An isoleucine on a loop of necrosis-inducing secreted protein 1, from Colletotrichum higginsianum, lies at the center of the site approached here by a helical minibinder of 88 residues. Every structure and every change in binding described below is computed rather than measured.

The target sequence: RIYGIAFPETVKAGDEVEAVITTENYIQAVQDIAIAFGIATEASAYPETLGNALGSFYLGPEESNTLENITETVTIPAGLAPGQYVVAAGLYSLYGASSSPTLSHYNVTVTVGNVTSETYVGSQR

The starting binder: SPEEERERRLERLQRIMLRRTIRIGRRIARGEGSYEEHLKEIYKIAEIMDKLEAQAKSPYVQFLFHMLYEKLNPLYEEVMAELEAEAQ

The predicted pose of the binder on its target:
Amino acid sequence: RIYGIAFPETVKAGDEVEAVITTENYIQAVQDIAIAFGIATEASAYPETLGNALGSFYLGPEESNTLENITETVTIPAGLAPGQYVVAAGLYSLYGASSSPTLSHYNVTVTVGNVTSETYVGSQR
Amino acid sequence: SPEEERERRLERLQRIMLRRTIRIGRRIARGEGSYEEHLKEIYKIAEIMDKLEAQAKSPYVQFLFHMLYEKLNPLYEEVMAELEAEAQ
């Protein structure tokens, strides 16, 4: 199942970056339906919202119950001021034999700066 | 109604499975039994829970099974990691 996200520790405004969706084993089958990403300043990273949209992605059966991490390409908005931001994700999944609709939220703090780093930072579990 | 009675029965059975899950967690923490024995019990619990969950139509009962799987999964991961380490 999906348990988090990871982004480059530093991102450059306007860059295309690979969002990493982190996966683990789970004792129950999960069907991941869709994930959406957003970015906000630390001051405006409110609960239940994602900030400014970075992209939304259908996942489906082929990207469910995998041990391999999933990647999606997003573009960092041009014109972001340098500083610390929260990248957030909302995940919609169906759990188990009852296909129980479940929402999950992940976030990670990134720095907007001069270069997109190769080093990644992951969300807390 | 028959639907309400089914959901109440499933809720009671979920609590029984919760008690079994707590018991296996205590046995693991105390070092009782083998990891092979623990894995067998975890799979039995999961198999029963899957069959019961498939019958659940109430969002509340579905949520109870979800929370129980969230409790069972860390025990499963611990036992699997230990068994993999023993095989190497």
């Amino acid at each position: 199942r999906i348990y988090g996200i990871a982004f480059p520790e530093t991102v450059k405004a306007g860059d295309e970056v690979e969002a990493v969706i982190t996966t683990e084993n789970y004792i129950q089958a999960v069907q991941d339906i869709a994930i959406a990403f957003g970015i906000a300043t630390e001051a405006s990273a409110y609960p239940e919202t994602l900030g400014n949209a970075l992209g939304s992605f259908y996942l489906g059966p082929e990207e469910s119950n995998t041990l391999e991490n999933i990647t999606e390409t997003v573009t960092i908005p041009a014109g972001l001021a340098p500083g610390q931001y929260v990248v957030a994700a909302g995940l919609y999944s169906l759990y188990g034999a009852s296909s129980s609709p479940t929402l999950s939220h992940y976030n990670v703090t990134v720095t907007v700066g001069n270069v997109t780093s190769e080093t990644y930072v992951g969300s807390q579990r | 109604s028959p639907e309400e009675e089914r959901e109440r029965r499933l809720e009671r059975l979920q609590r029984i499975m919760l008690r079994r899950t707590i018991r296996i967690g205590r046995r693991i923490a105390r070092g009782e039994g083998s990891y092979e024995e623990h894995l067998k019990e975890i799979y039995k619990i999961a198999e029963i829970m899957d069959k019961l969950e498939a019958q659940a139509k109430s969002p509340y009962v579905q949520f109870l099974f979800h929370m129980l799987y969230e409790k069972l999964n860390p025990l499963y991961e611990e036992v699997m990691a230990e068994l993999e380490a023993e095989a190497q």

Binder residues Ala46, on helix 2, and Tyr69, Leu72, Asn73 and Tyr76, on helix 3, surround that isoleucine, target Ile27. Binder Glu53 reaches a second target loop, Gly96 to Ser98. Each mutant is made from, and compared with, the best design so far, called the incumbent.

Put simply, A46V, A56N, Q62L and L72V together are predicted to make the binder stick far less tightly. No reliable bound arrangement emerges. Ala46 and Leu72 both rest against target Ile27, so reshaping them may spoil the fit, though no single mutation can be blamed.

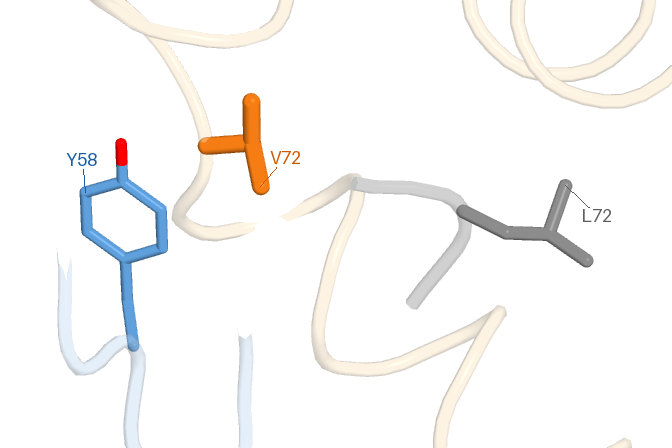
L72V near target Tyr58, with the old binder laid onto the new pose, the old side chain gray, the new one orange and the target residue blue. The close-ups each come from a single predicted structure, whose polar contacts are dashed; a bond that most other predictions lack is treated as absent in the text.

Assessed against the target, Q62R probably falls below the incumbent in predicted binding. On helix 3, arginine lies against target Ser98 just as glutamine does. The binder even gains contacts elsewhere, so the contacts do not explain the apparent decline.

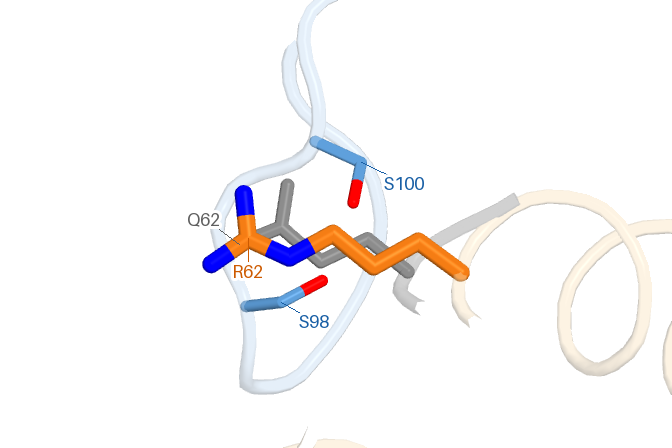
Q62R beside target Ser98 and Ser100.

E53I likely disfavors complex formation, and by a wide margin. Glu53 hydrogen-bonds to target Gln28 and Ser98, linking the two loops. Isoleucine can make neither bond, which may be why the mutant finds no definite placement.

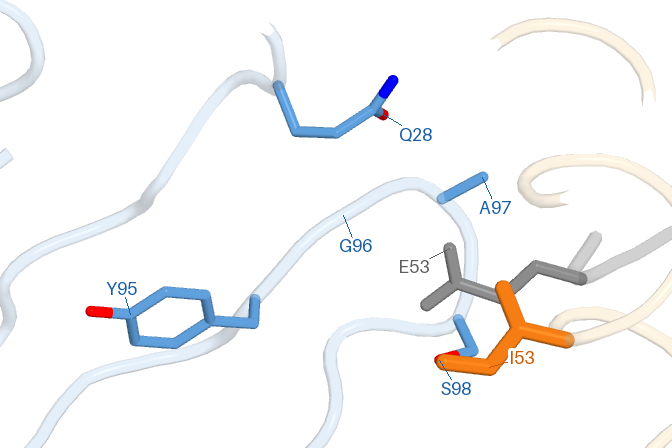
E53I with target Gln28 and Tyr95 to Ser98.

One would expect the Y69F variant to bind more tightly than the incumbent, and it is carried forward. Tyrosine touches target Ile27 and Gln28; phenylalanine keeps the Gln28 contact, while binder Glu53 gains a hydrogen bond to the backbone of target Ser98. The hydroxyl has no evident bonding partner on the target, so removing it may spare the cost of burying a polar group.

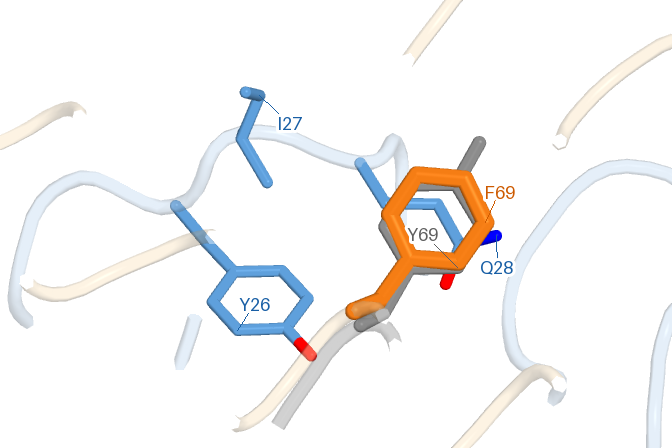
Y69F beside target Tyr26, Ile27 and Gln28.

The binder with Q14Y, G31R, D50N and N73Q roughly matches the incumbent in predicted binding and is not retained. Positions 14 and 31 make no lasting target contact. Asn50, on helix 2, gains a hydrogen bond to target Gln28, and Gln73 adds one to the backbone of target Asn25 but stops packing against Ile27. New hydrogen bonds need not bring a net gain.

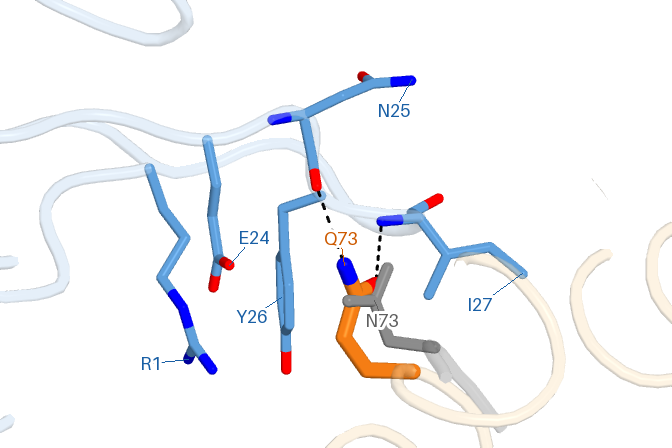
N73Q with target Arg1 and Glu24 to Ile27.

With E53V, L72M, N73W and E77N, predicted binding suffers greatly, and no dependable complex forms. Valine removes the Glu53 carboxylate, while tryptophan replaces an amide bonded to the backbone of target Ile27. The earlier E53I result suggests that the first loss could suffice.

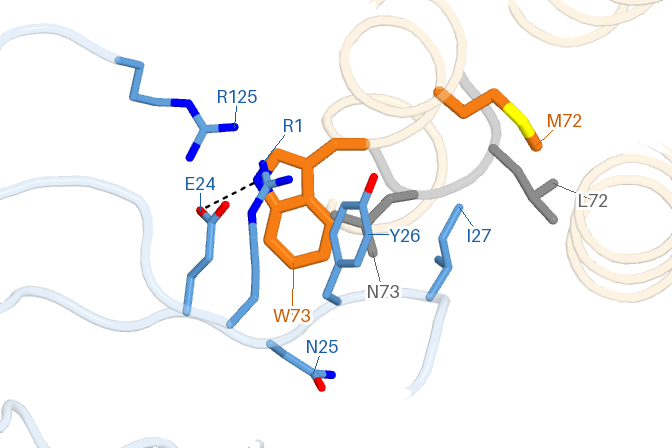
N73W and L72M with target Arg1, Glu24 to Ile27, and Arg125.

In short, L72Y is predicted to loosen the binder's hold severely. Leu72 sits against target Ile27, whereas the tyrosine mutant has no settled position on the target. A long, rigid ring may not fit the space that leucine fills.

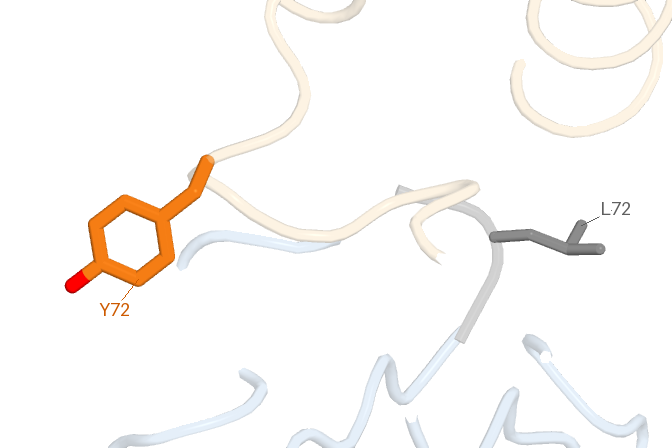
L72Y, with the old binder laid onto the new pose.

Computed binding places F69Q far below the incumbent. The phenyl ring lies against target Gln28, and with glutamine the docking becomes uncertain. A flexible, polar side chain is presumably a poor substitute for that broad, nonpolar face.

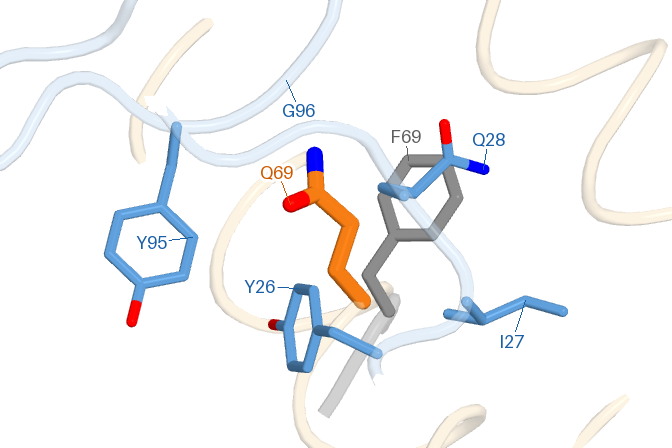
F69Q with target Tyr26 to Gln28, Tyr95 and Gly96.

H66D likely disfavors complex formation strongly. His66, on helix 3, leans on target Tyr95, and the aspartate mutant yields no trustworthy arrangement. The exchange removes a ring and introduces a negative charge that may be costly to withdraw from water.

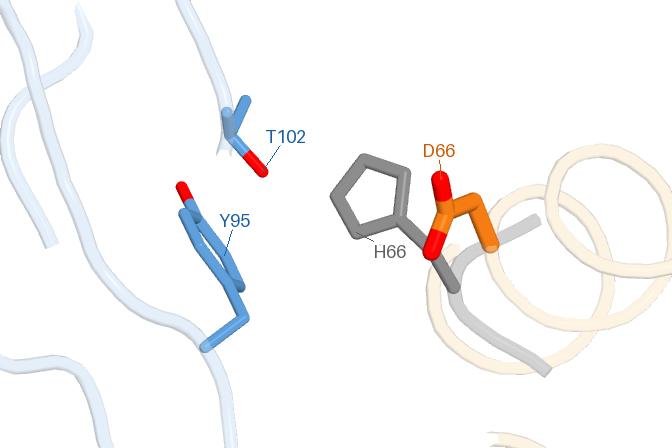
H66D near target Tyr95 and Thr102.

The variant with A54V, E70I, N73G and E77R would be expected to bind far more weakly than the incumbent. It cannot be placed with confidence. Isoleucine forfeits the salt bridge from binder Glu70 to target Arg1 and its hydrogen bond to Tyr26, while glycine removes the Asn73 amide and tends to weaken helices. These possible costs cannot be separated here.

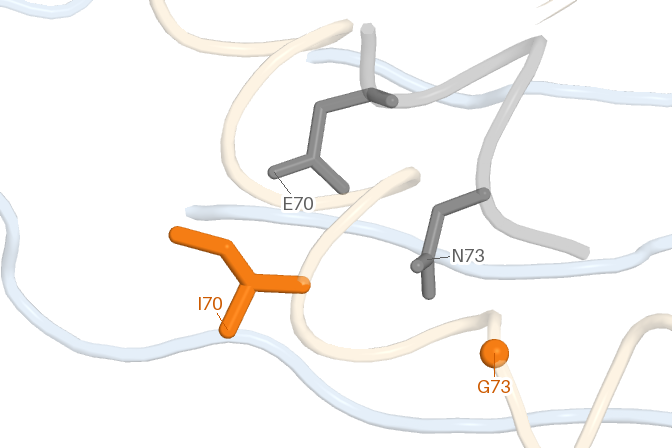
E70I and N73G, with the old binder laid onto the new pose.

The binder with Q62K, H66N, N73Q and Y76K is predicted to underperform the incumbent. Along helix 3, Lys62 gains a hydrogen bond to target Ser98, and Gln73 and Lys76 bond to the backbone of target Asn25, but Asn66 only grazes the surface. Binder Glu53 loses its bonds to target Gln28 and the Ser98 backbone while gaining one to Ser100, a shift that may outweigh the additions.

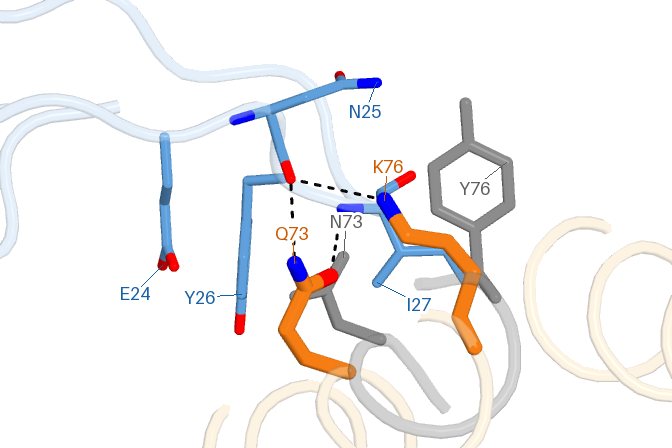
N73Q and Y76K beside target Glu24 to Ile27.

With H66N alone, predicted binding improves, and this mutant becomes the incumbent. Histidine's contact with target Tyr95 gives way to hydrogen bonds with Gln28 and Ser100, and binder Glu53 moves its backbone bond from target Ser98 to Ala97. A small neutral amide, able to donate and accept, seems well suited to this polar patch. The accompanying mutations apparently mask that benefit in the preceding mutant.

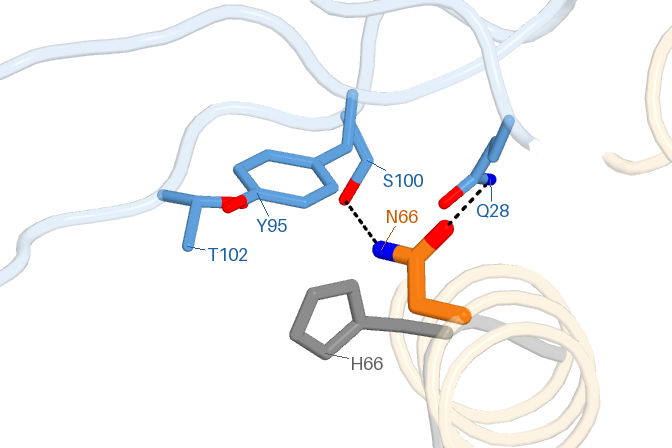
H66N with target Gln28, Tyr95, Ser100 and Thr102.

Put simply, R19I, T21I, F63R and N73Q are predicted to make the binder stick slightly more tightly, and all four are kept. Only position 73 is in steady contact with the target. The longer glutamine preserves asparagine's contacts with target Tyr26 and Ile27 and adds a bond to the Asn25 backbone, while binder Tyr43 and Phe69 close against target Ile27. Gln73 is a plausible contributor, but it is never tested alone and also appears in mutants that bring no gain.

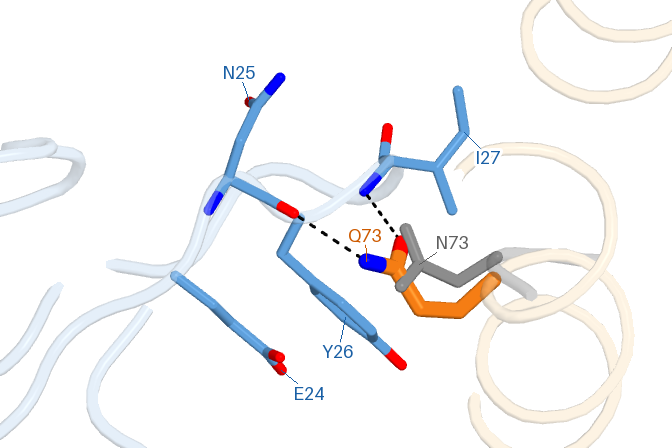
N73Q beside target Glu24 to Ile27.

Q14R, I24L, Y43E and F69H together rank below the incumbent in modelled binding. The first two, on helix 1, have no steady target contact. Glu43, on helix 2, gives up tyrosine's contact with target Ile27, whereas His69 keeps the ring's contacts and adds a hydrogen bond to target Gln28. Reduced nonpolar cover may be responsible, as may the lost contacts of binder Glu53 with target Gly96 and the Ala97 backbone.

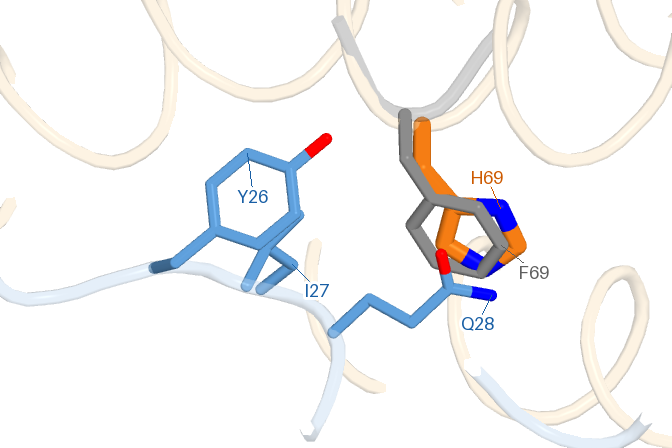
F69H beside target Tyr26, Ile27 and Gln28.

The combination of A54F, Q73W, Y76V and E77Q likely hinders complex formation severely. No convincing complex remains. The Gln73 amide that bonds to the target backbone is gone, as is Tyr76, which bonds to target Asn25 and covers Ile27. Added bulk at positions 54 and 73 may also interfere.

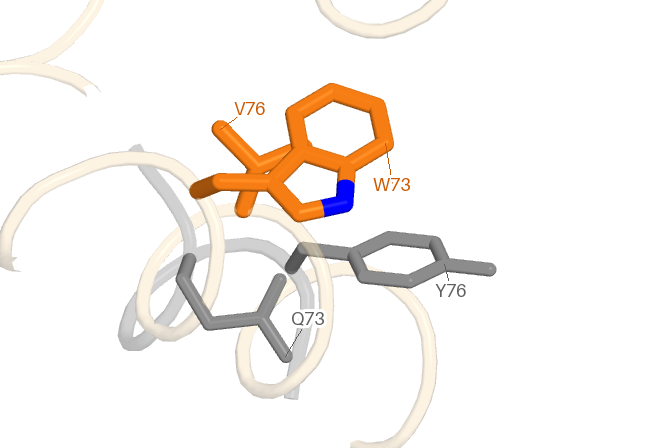
Q73W and Y76V, with the old binder laid onto the new pose.

One would expect the N66D variant to bind more weakly than the incumbent. Asn66 at this stage bonds to target Gln28; aspartate bonds to both Gln28 and Ser100. However, binder Glu53 loses contact with target Gly96 and its bond to the Ala97 backbone, and binder Phe69 leaves target Ile27. Since the two side chains are nearly identical in shape, the charge or the missing donor is the probable cause, consistent with H66D.

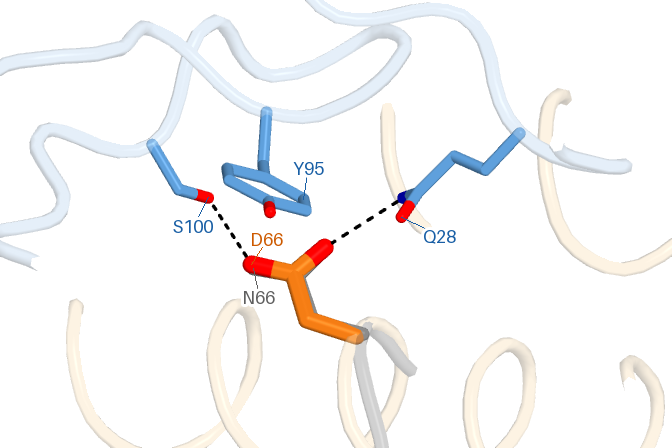
N66D with target Gln28, Tyr95 and Ser100.

The best design therefore carries R19I, T21I, F63R, H66N, Y69F and N73Q. Its predicted binding is far better than that of the starting binder, and its interface is modelled with moderate confidence.

Its sequence: SPEEERERRLERLQRIMLIRIIRIGRRIARGEGSYEEHLKEIYKIAEIMDKLEAQAKSPYVQRLFNMLFEKLQPLYEEVMAELEAEAQ

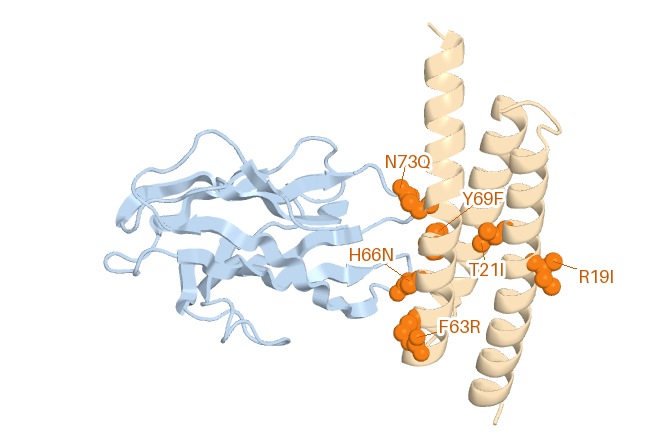
The final complex, with the target pale blue, the binder pale orange and side chains that differ from the start as orange spheres.

The predictions favor a binder that surrounds target Ile27 with close-fitting nonpolar surface and answers the neighboring polar groups with hydrogen bonds. Binder Tyr43, Ala46, Phe69 and Tyr76 supply the cover, with phenylalanine preferred to tyrosine or glutamine at 69, and leucine is best retained at 72. The polar side calls for glutamate at 53 to span target Gln28 and Ser98, and a neutral amide at 66 facing Gln28. Glutamine is probably preferable to arginine at 62. Glutamate at 70, paired with target Arg1, and an amide at 73, bonded to the loop backbone, also appear useful, although that evidence comes from combined mutations.

The predictions argue against a nonpolar residue at 53, aspartate at 66, loss of the ring at 69 and tyrosine at 72. They also discourage adding hydrogen bonds at the expense of those that binder Glu53 already makes.